# Design review: a minibinder against an archaeosine tRNA-ribosyltransferase PUA domain

Target, the PUA domain of *Methanogenium cariaci* archaeosine tRNA-ribosyltransferase: MHALPAPAYRVVVTDEVAAFIREGKNTFAKHVIAADPAIRAGDEVLVVTGADDLLATGSAVLSGGEMLIFNYGVAVKVRQGR

Starting design, a 79-residue minibinder: SIDVEDLGGALLAVTVDGNTVEASYDENGDGEVDKNRVKAIVHQALFANVDEENATEDQIEELMEEAEEIAEEIVALLS

Backbone model:
């Protein structure tokens, strides 16, 4: 039996907020520059930079499409910063 | 003050303190009310006046709970 790695879904944020997210702070929709459109609210996601550096894991508050079209509020409730 | 209007065609308008968000509540086009989408619309309206850079975790949690409660009421009205 093999355990697969954490969910592949990525939420890409600006480099500007990377340090805050590594500290475990929430990801706000206004800082998301790309998100996997398959993400649904409640999904476990990976918060990354555009260079694919892992910043945190957490629970999606918005769907992937919503993170890109909406500009207010929390997009990912960060569970654990890296 | 919160005002909610069903504009028809699956379009919902939510106004909080003079700021209005209009979006479709039927995200996937199946003709059903998507509660998570309604919650996201209310979420946008509630956070539009919030200083997110300085909001405390408690303030964020209160707004997210309020969005859930309002979304439940809206879904019931749309059903």
């Amino acid at each position: 039996m093999h355990a697969l790695p954490a969910p592949a879904y990525r939420v890409v944020v600006t480099d500007e907020v990377a340090a805050f997210i590594r500290e475990g702070k929430n990801t706000f929709a206004k800082h998301v520059i790309a998100a996997d459109p398959a993400i649904r609210a409640g999904d476990e996601v990976l918060v990354v930079t555009g260079a694919d550096d892992l910043l945190a894991t957490g629970s999606a508050v918005l769907s992937g499409g919503e993170m890109l079209i909406f500009n207010y509020g929390v997009a990912v409730k960060v569970r654990q910063g890296r | 003050s919160i005002d909610v209007e069903d504009l028809g065609g699956a379009l919902l308008a939510v106004t909080v303190d003079g700021n209005t968000v209009e979006a479709s509540y039927d995200e996937n086009g199946d003709g059903e009310v998507d509660k998570n989408r309604v919650k996201a619309i209310v979420h946008q309206a509630l956070f539009a006046n919030v200083d997110e850079e300085n909001a405390t975790e408690d303030q964020i949690e209160e707004l997210m709970e309020e969005a859930e409660e309002i979304a439940e009421e809206i879904v019931a009205l749309l059903s």

The site consisted mostly of target loops, with aromatic F28, F70 and Y72, exposed backbone from N71 to V74, and charged K30, E66 and K77 nearby. The binder's helix 1 lay along the target stretch from E66 to V74, the following loop reached target F28 and K30, and helix 2 met target N26, F28, V61 and K77.

All structures were computed rather than measured, as was every judgment of whether a mutation raised, lowered or preserved binding. Each candidate was made from the best design so far, called the parent sequence, and only improvements were carried forward.

## 1. H43F+Q44D+A48L

With H43F+Q44D+A48L, the modelled complex seemed about as tightly bound as before. Binder H43 and Q44 had hydrogen-bonded to the target backbone. In a shifted pose, F43 instead rested against target F70, D44 hydrogen-bonded to target N71, and L48 lost alanine's contact with target Y72. The salt bridge to target E66 passed from binder R37 to K39. Gains and losses may have cancelled, and the starting design remained the parent sequence.

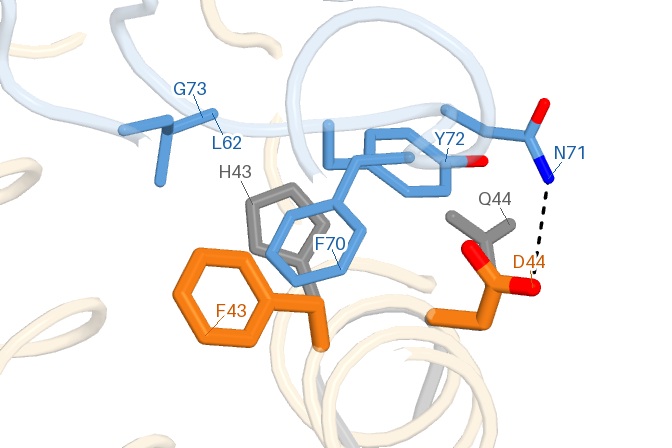
Q44D and H43F near target L62, F70, N71, Y72 and G73, with the old binder laid onto the new pose, old side chains gray, new ones orange and target residues blue. These views use one predicted model apiece and draw its polar contacts as dashes; the text counts only contacts that most of the models share.

## 2. R37D+Q44P+F47L

The helix 1 mutations R37D+Q44P+F47L were predicted to weaken binding greatly. No reliable pose emerged, so the reasons are inferred. Aspartate put a negative charge where arginine had paired with target E66, proline could distort the helix, and leucine removed a ring that had lain against target Y72 and G73.

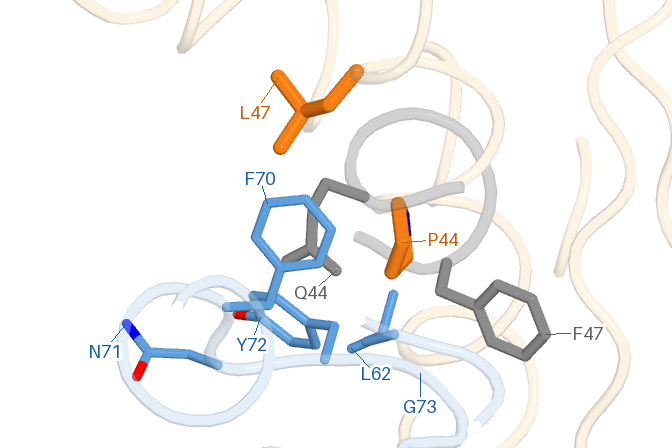
Q44P and F47L beside target L62, F70, N71, Y72 and G73.

## 3. E27K+R37Q+E53A

When E27K+R37Q+E53A was applied, contact with the target was expected to weaken sharply, and the binder could not be placed with confidence. Binder E27 had hydrogen-bonded to target S63, while R37 and E53 had formed salt bridges with target E66 and K30. Disturbing polar contacts at both ends of the site may have been too costly.

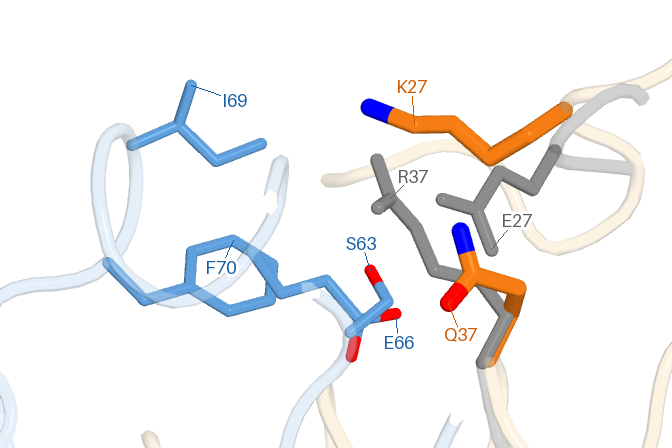
R37Q and E27K laid onto the earlier pose, near target S63, E66, I69 and F70.

## 4. D26S+H43N+Q44D

Computational scoring placed D26S+H43N+Q44D above the parent sequence. The pose shifted, and binder N43 traded histidine's hydrogen bond to the target V74 backbone for one to the Y72 backbone, while packing against F70. Binder D44 hydrogen-bonded to target N71, and K39 replaced R37 as the partner of target E66. Position 26 had no lasting contact before or after.

Candidate 1 had shared Q44D and the salt bridge exchange without improving. That suggested value in a small polar residue at 43, although other differences prevented a clean comparison. All three mutations were carried forward.

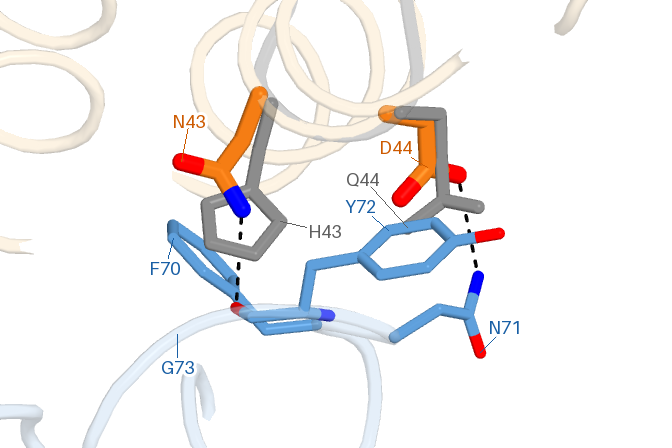
Q44D and H43N near target F70, N71, Y72 and G73, with the old binder laid onto the new pose.

## 5. A40G+F47L+E53D

Predicted binding after A40G+F47L+E53D was far worse than that of the parent sequence, with no dependable pose. Binder A40 had sat against target I69 and F70, and F47 against target Y72, whereas E53 had only grazed target K30. Glycine probably cost both packing and helix stability, and leucine may have been a poor substitute for a flat ring.

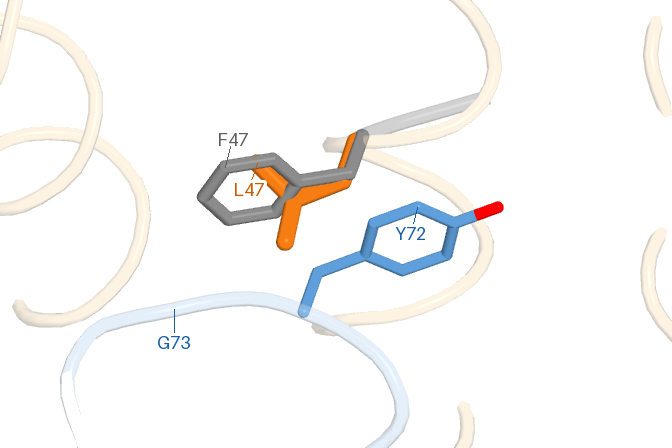
F47L laid onto the earlier pose, beside target Y72 and G73.

## 6. R37M+E53Q+M64A

Versus the parent sequence, R37M+E53Q+M64A was predicted to bind far worse, and its placement was uncertain. Binder R37 and E53 had made only marginal contacts, but M64 in helix 2 had packed against target L62, G73 and V74. Alanine plausibly left that patch uncovered, though its effect was not isolated.

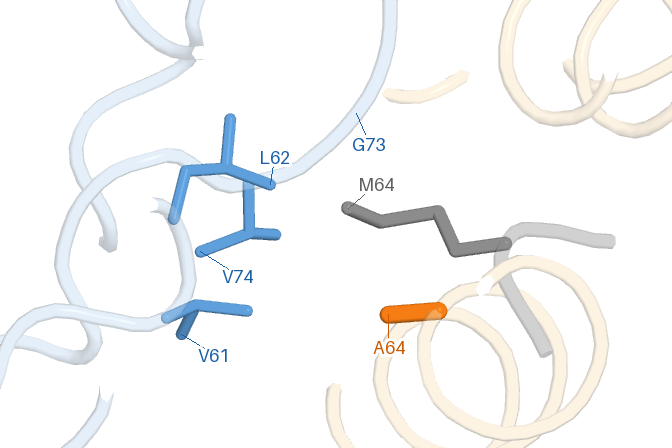
M64A beside target V61, L62, G73 and V74.

## 7. D44P+E52I+I60V

With D44P+E52I+I60V, the modelled complex seemed much more loosely bound and had no trustworthy pose. Binder loop residue E52 had lain against target F28 and Y72, paired with K30 and hydrogen-bonded to the G73 backbone. Isoleucine could supply neither polar interaction. Proline probably disturbed helix 1 near target N71, while valine shortened a side chain that had reached target F28 and G73.

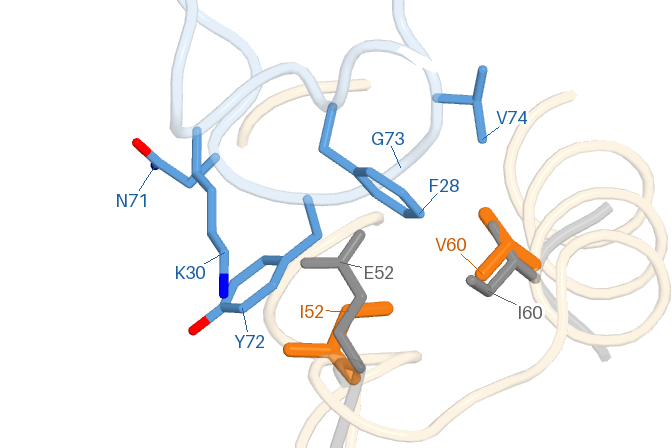
E52I and I60V laid onto the earlier pose, near target F28, K30 and N71 through V74.

## 8. R37A+N43P+F47I

Within helix 1, R37A+N43P+F47I was computed to weaken binding severely, leaving the pose unresolved. Proline lacks both the backbone NH that sustains a helix and the amide side chain of N43, a residue that had hydrogen-bonded to target Y72. Branched isoleucine may also have fitted that tyrosine less well than binder F47 had.

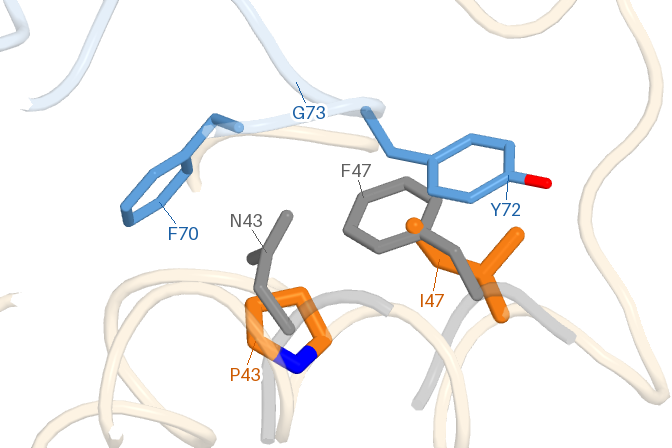
N43P and F47I laid onto the earlier pose, beside target F70, Y72 and G73.

## 9. N36H

When N36H was applied, contact with the target was expected to strengthen. Binder N36, early in helix 1, had simply rested against target E66. Histidine kept that packing and added a hydrogen bond, probably because its ring carried a donor farther toward the glutamate. As a lone mutation, N36H could be credited with the gain, and it joined the parent sequence.

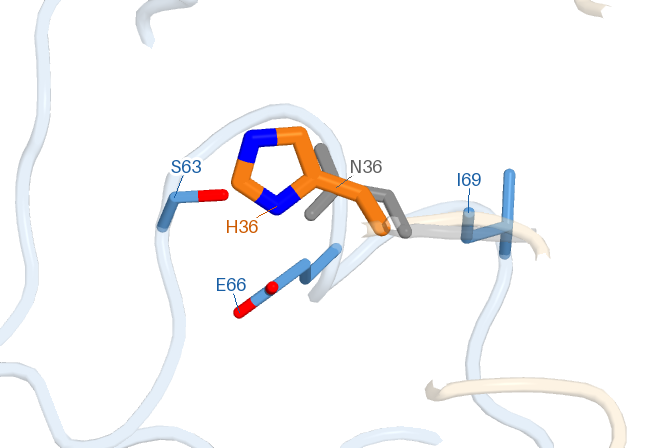
N36H beside target S63, E66 and I69.

## 10. K39W+E52L+M64Q

Computational scoring put K39W+E52L+M64Q far below the parent sequence. Binder K39 had paired with target E66 and packed against F70, but tryptophan merely brushed target L62. Binder L52 kept target Y72 while losing F28 and the hydrogen bond to the G73 backbone. Binder Q64 retained only target G73, consistent with an amide suiting nonpolar L62 and V74 poorly. A new contact between binder F47 and target G73 evidently did not compensate.

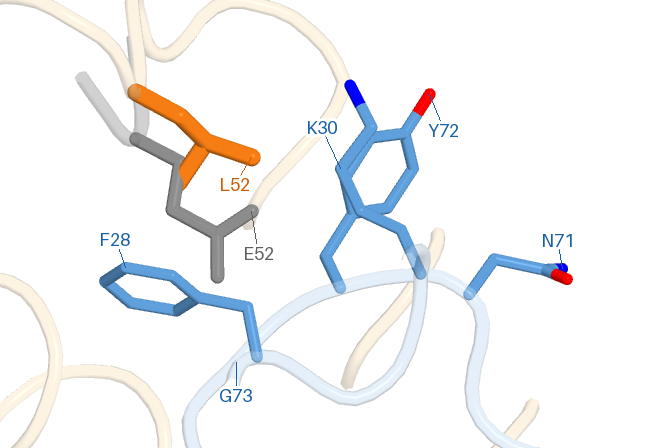
E52L among target F28, K30, N71, Y72 and G73.

## 11. E27I

Predicted binding after E27I was much worse than that of the parent sequence. Neither side chain at this binder loop position held a target contact, yet the pose moved. Binder H36 lost its hold on target E66, and K39 ceded its salt bridge to R37, while binder I41 and D44 gained packing against target F70. The rearrangement may account for the loss, but the contacts did not explain why isoleucine triggered it.

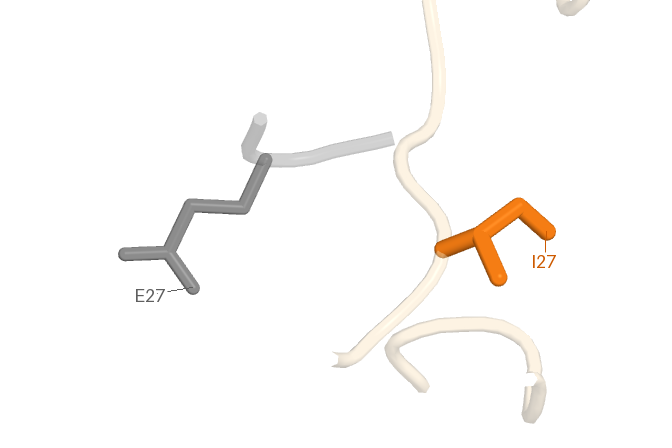
E27I with the old binder laid onto the new pose and no target residue near enough to draw.

## 12. N43T+E53H+E61Q

Versus the parent sequence, N43T+E53H+E61Q was computed to bind much worse, and no clear pose was found. Threonine branches close to the backbone and may have failed to reproduce the hydrogen bond from binder N43 to target Y72. E61Q removed the charge paired with target K77, and E53H removed an acid at the edge of target K30's reach.

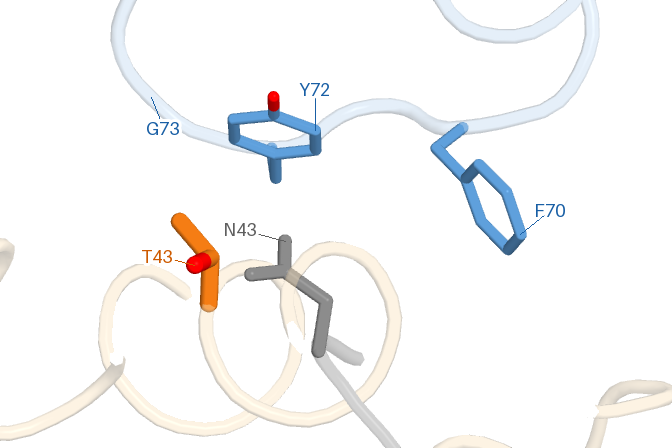
N43T beside target F70, Y72 and G73.

## 13. R37T+K39E+A40Y

With R37T+K39E+A40Y, the predicted complex seemed far looser, and its geometry was unreliable. Glutamate at binder position 39 would probably repel target E66, which lysine had attracted. Tyrosine may also have been too bulky for the place where binder A40 had met target I69 and F70.

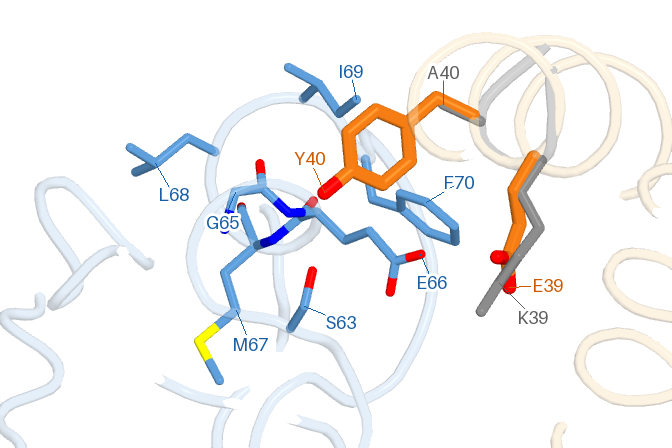
A40Y and K39E laid onto the earlier pose, near target S63 and G65 through F70.

## 14. R37I+E52L+M64L

The aliphatic substitutions R37I+E52L+M64L were predicted to weaken binding greatly, with no convincing pose. As in candidate 10, leucine could not replace the hydrogen bond between binder E52 and the target G73 backbone. At 64, it kept the nonpolar character but may have lacked methionine's reach across target L62 and V74.

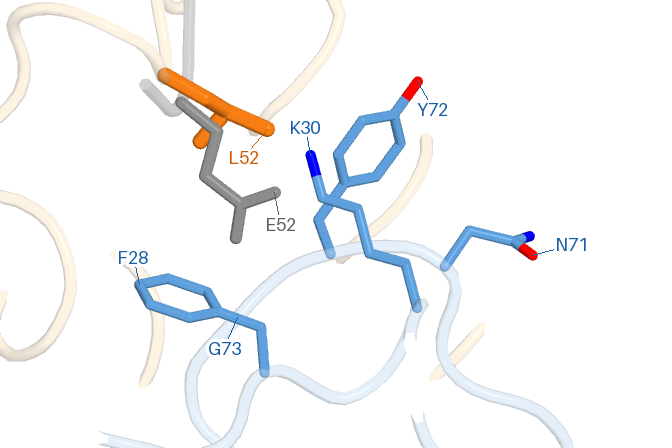
E52L laid onto the earlier pose, among target F28, K30, N71, Y72 and G73.

## 15. K39R+F47N+E52D

When K39R+F47N+E52D was applied, contact with the target was expected to weaken substantially. Every charge was preserved, yet the binder found no reliable position. Aspartate may have been too short to reach the target G73 backbone, asparagine gave up the ring against target Y72, and arginine may have fitted differently between target E66 and F70.

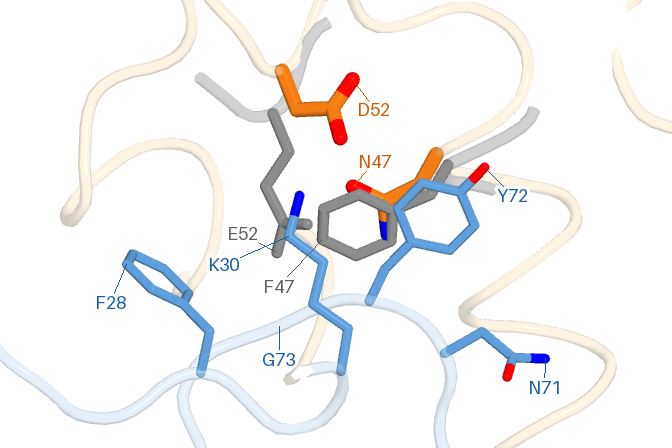
E52D and F47N near target F28, K30, N71, Y72 and G73.

## 16. D3S+K35R+E66K

Computational scoring ranked D3S+K35R+E66K above the parent sequence. These binder positions lay in strand 1, helix 1 and helix 2 respectively, with binder E66 distinct from target E66. None engaged the target steadily before or after, so contacts did not explain the gain. A less negative overall charge or an effect on the fold may have contributed. All three mutations were kept.

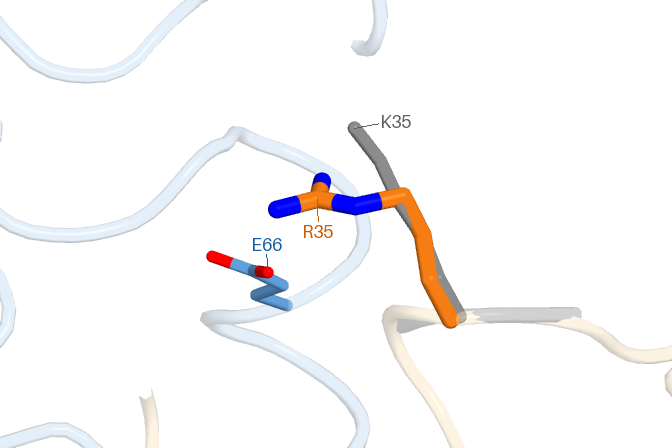
Binder K35R with target E66.

## 17. H36R+D44H+I60Q

Computed binding after H36R+D44H+I60Q was far worse than that of the parent sequence. In a shifted pose, binder R36 left target E66 for A41 and came close to target R40, a likely repulsion. Binder H44 added packing against target F70 but lost the hydrogen bond to N71, while Q60 kept target F28 and gained V74 and a hydrogen bond to N26. Binder R37 recovered its salt bridge, but K39 lost target E66 and F70, and A40 lost target I69.

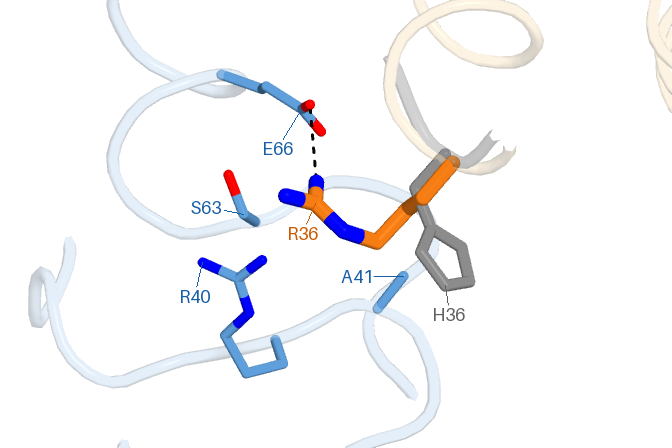
H36R near target R40, A41, S63 and E66, with the old binder laid onto the new pose.

## 18. R37L+D44H+F47Q

Versus the parent sequence, R37L+D44H+F47Q was expected to bind far worse, and no pose could be trusted. Binder R37 had packed against target I69, D44 had hydrogen-bonded to target N71, and F47 had covered target Y72. Histidine may again have missed that hydrogen bond, while glutamine probably offered the tyrosine a poorer surface.

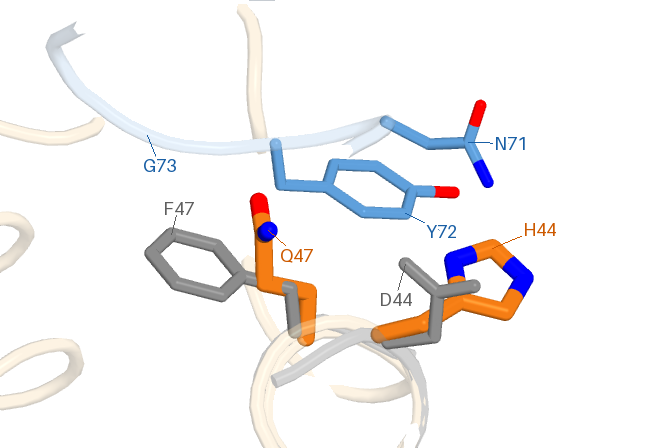
D44H and F47Q laid onto the earlier pose, beside target N71, Y72 and G73.

## 19. E61K

With E61K, the modelled complex seemed about as tightly bound as before. Binder E61 in helix 2 had by then only skimmed target K77, and lysine made no persistent contact. Binder E57 formed a salt bridge with K77 instead, which may have offset the charge reversal. The mutation was not retained.

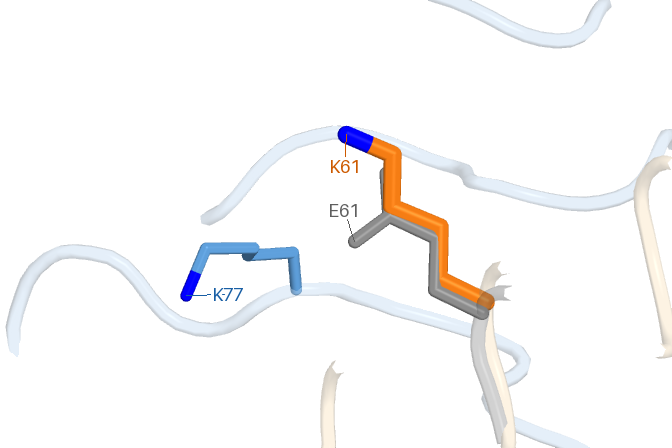
E61K with target K77.

## The best design and what the target wants

Candidate 16 was the best overall, with predicted binding far better than that of the starting design. It carried D3S+D26S+K35R+N36H+H43N+Q44D+E66K, and its interface was modelled with confidence.

Final sequence: SISVEDLGGALLAVTVDGNTVEASYSENGDGEVDRHRVKAIVNDALFANVDEENATEDQIEELMEKAEEIAEEIVALLS

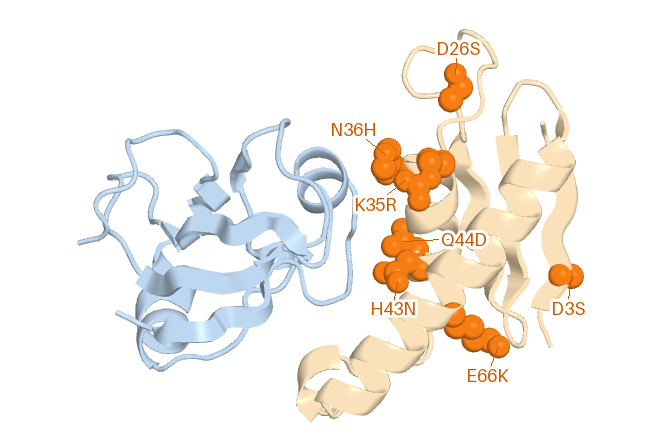
The whole final complex, with the target pale blue, the binder pale orange and side chains that differ from the start as orange spheres.

The predictions favored a helix 1 that matched the target stretch from E66 to Y72. Target E66 took a hydrogen bond from binder H36, the only individually demonstrated gain, and a salt bridge from K39. Small A40 fitted against target I69 and F70, with R37 also leaning on I69. Short polar N43 and D44 hydrogen-bonded to the target's Y72 backbone and N71 respectively, and aromatic F47 covered target Y72.

Beyond that helix, they favored glutamate at binder position 52, long enough to pack against target F28 and Y72 while reaching K30 and the G73 backbone. Nonpolar I60 and M64 covered target F28 and the L62, G73 and V74 patch. Binder E53 and E57 added polar contacts with target K30 and N26, while position 61 tolerated a charge reversal.

The predictions disfavored candidates with proline or glycine in helix 1, bulk at 40, or replacements for binder K39, F47, E52 or M64, even conservative ones. Those warnings came from combined mutations, so blame at any one position remains an inference. E27I alone caused a large predicted loss, so even a binder position without a target contact should not be assumed free to change.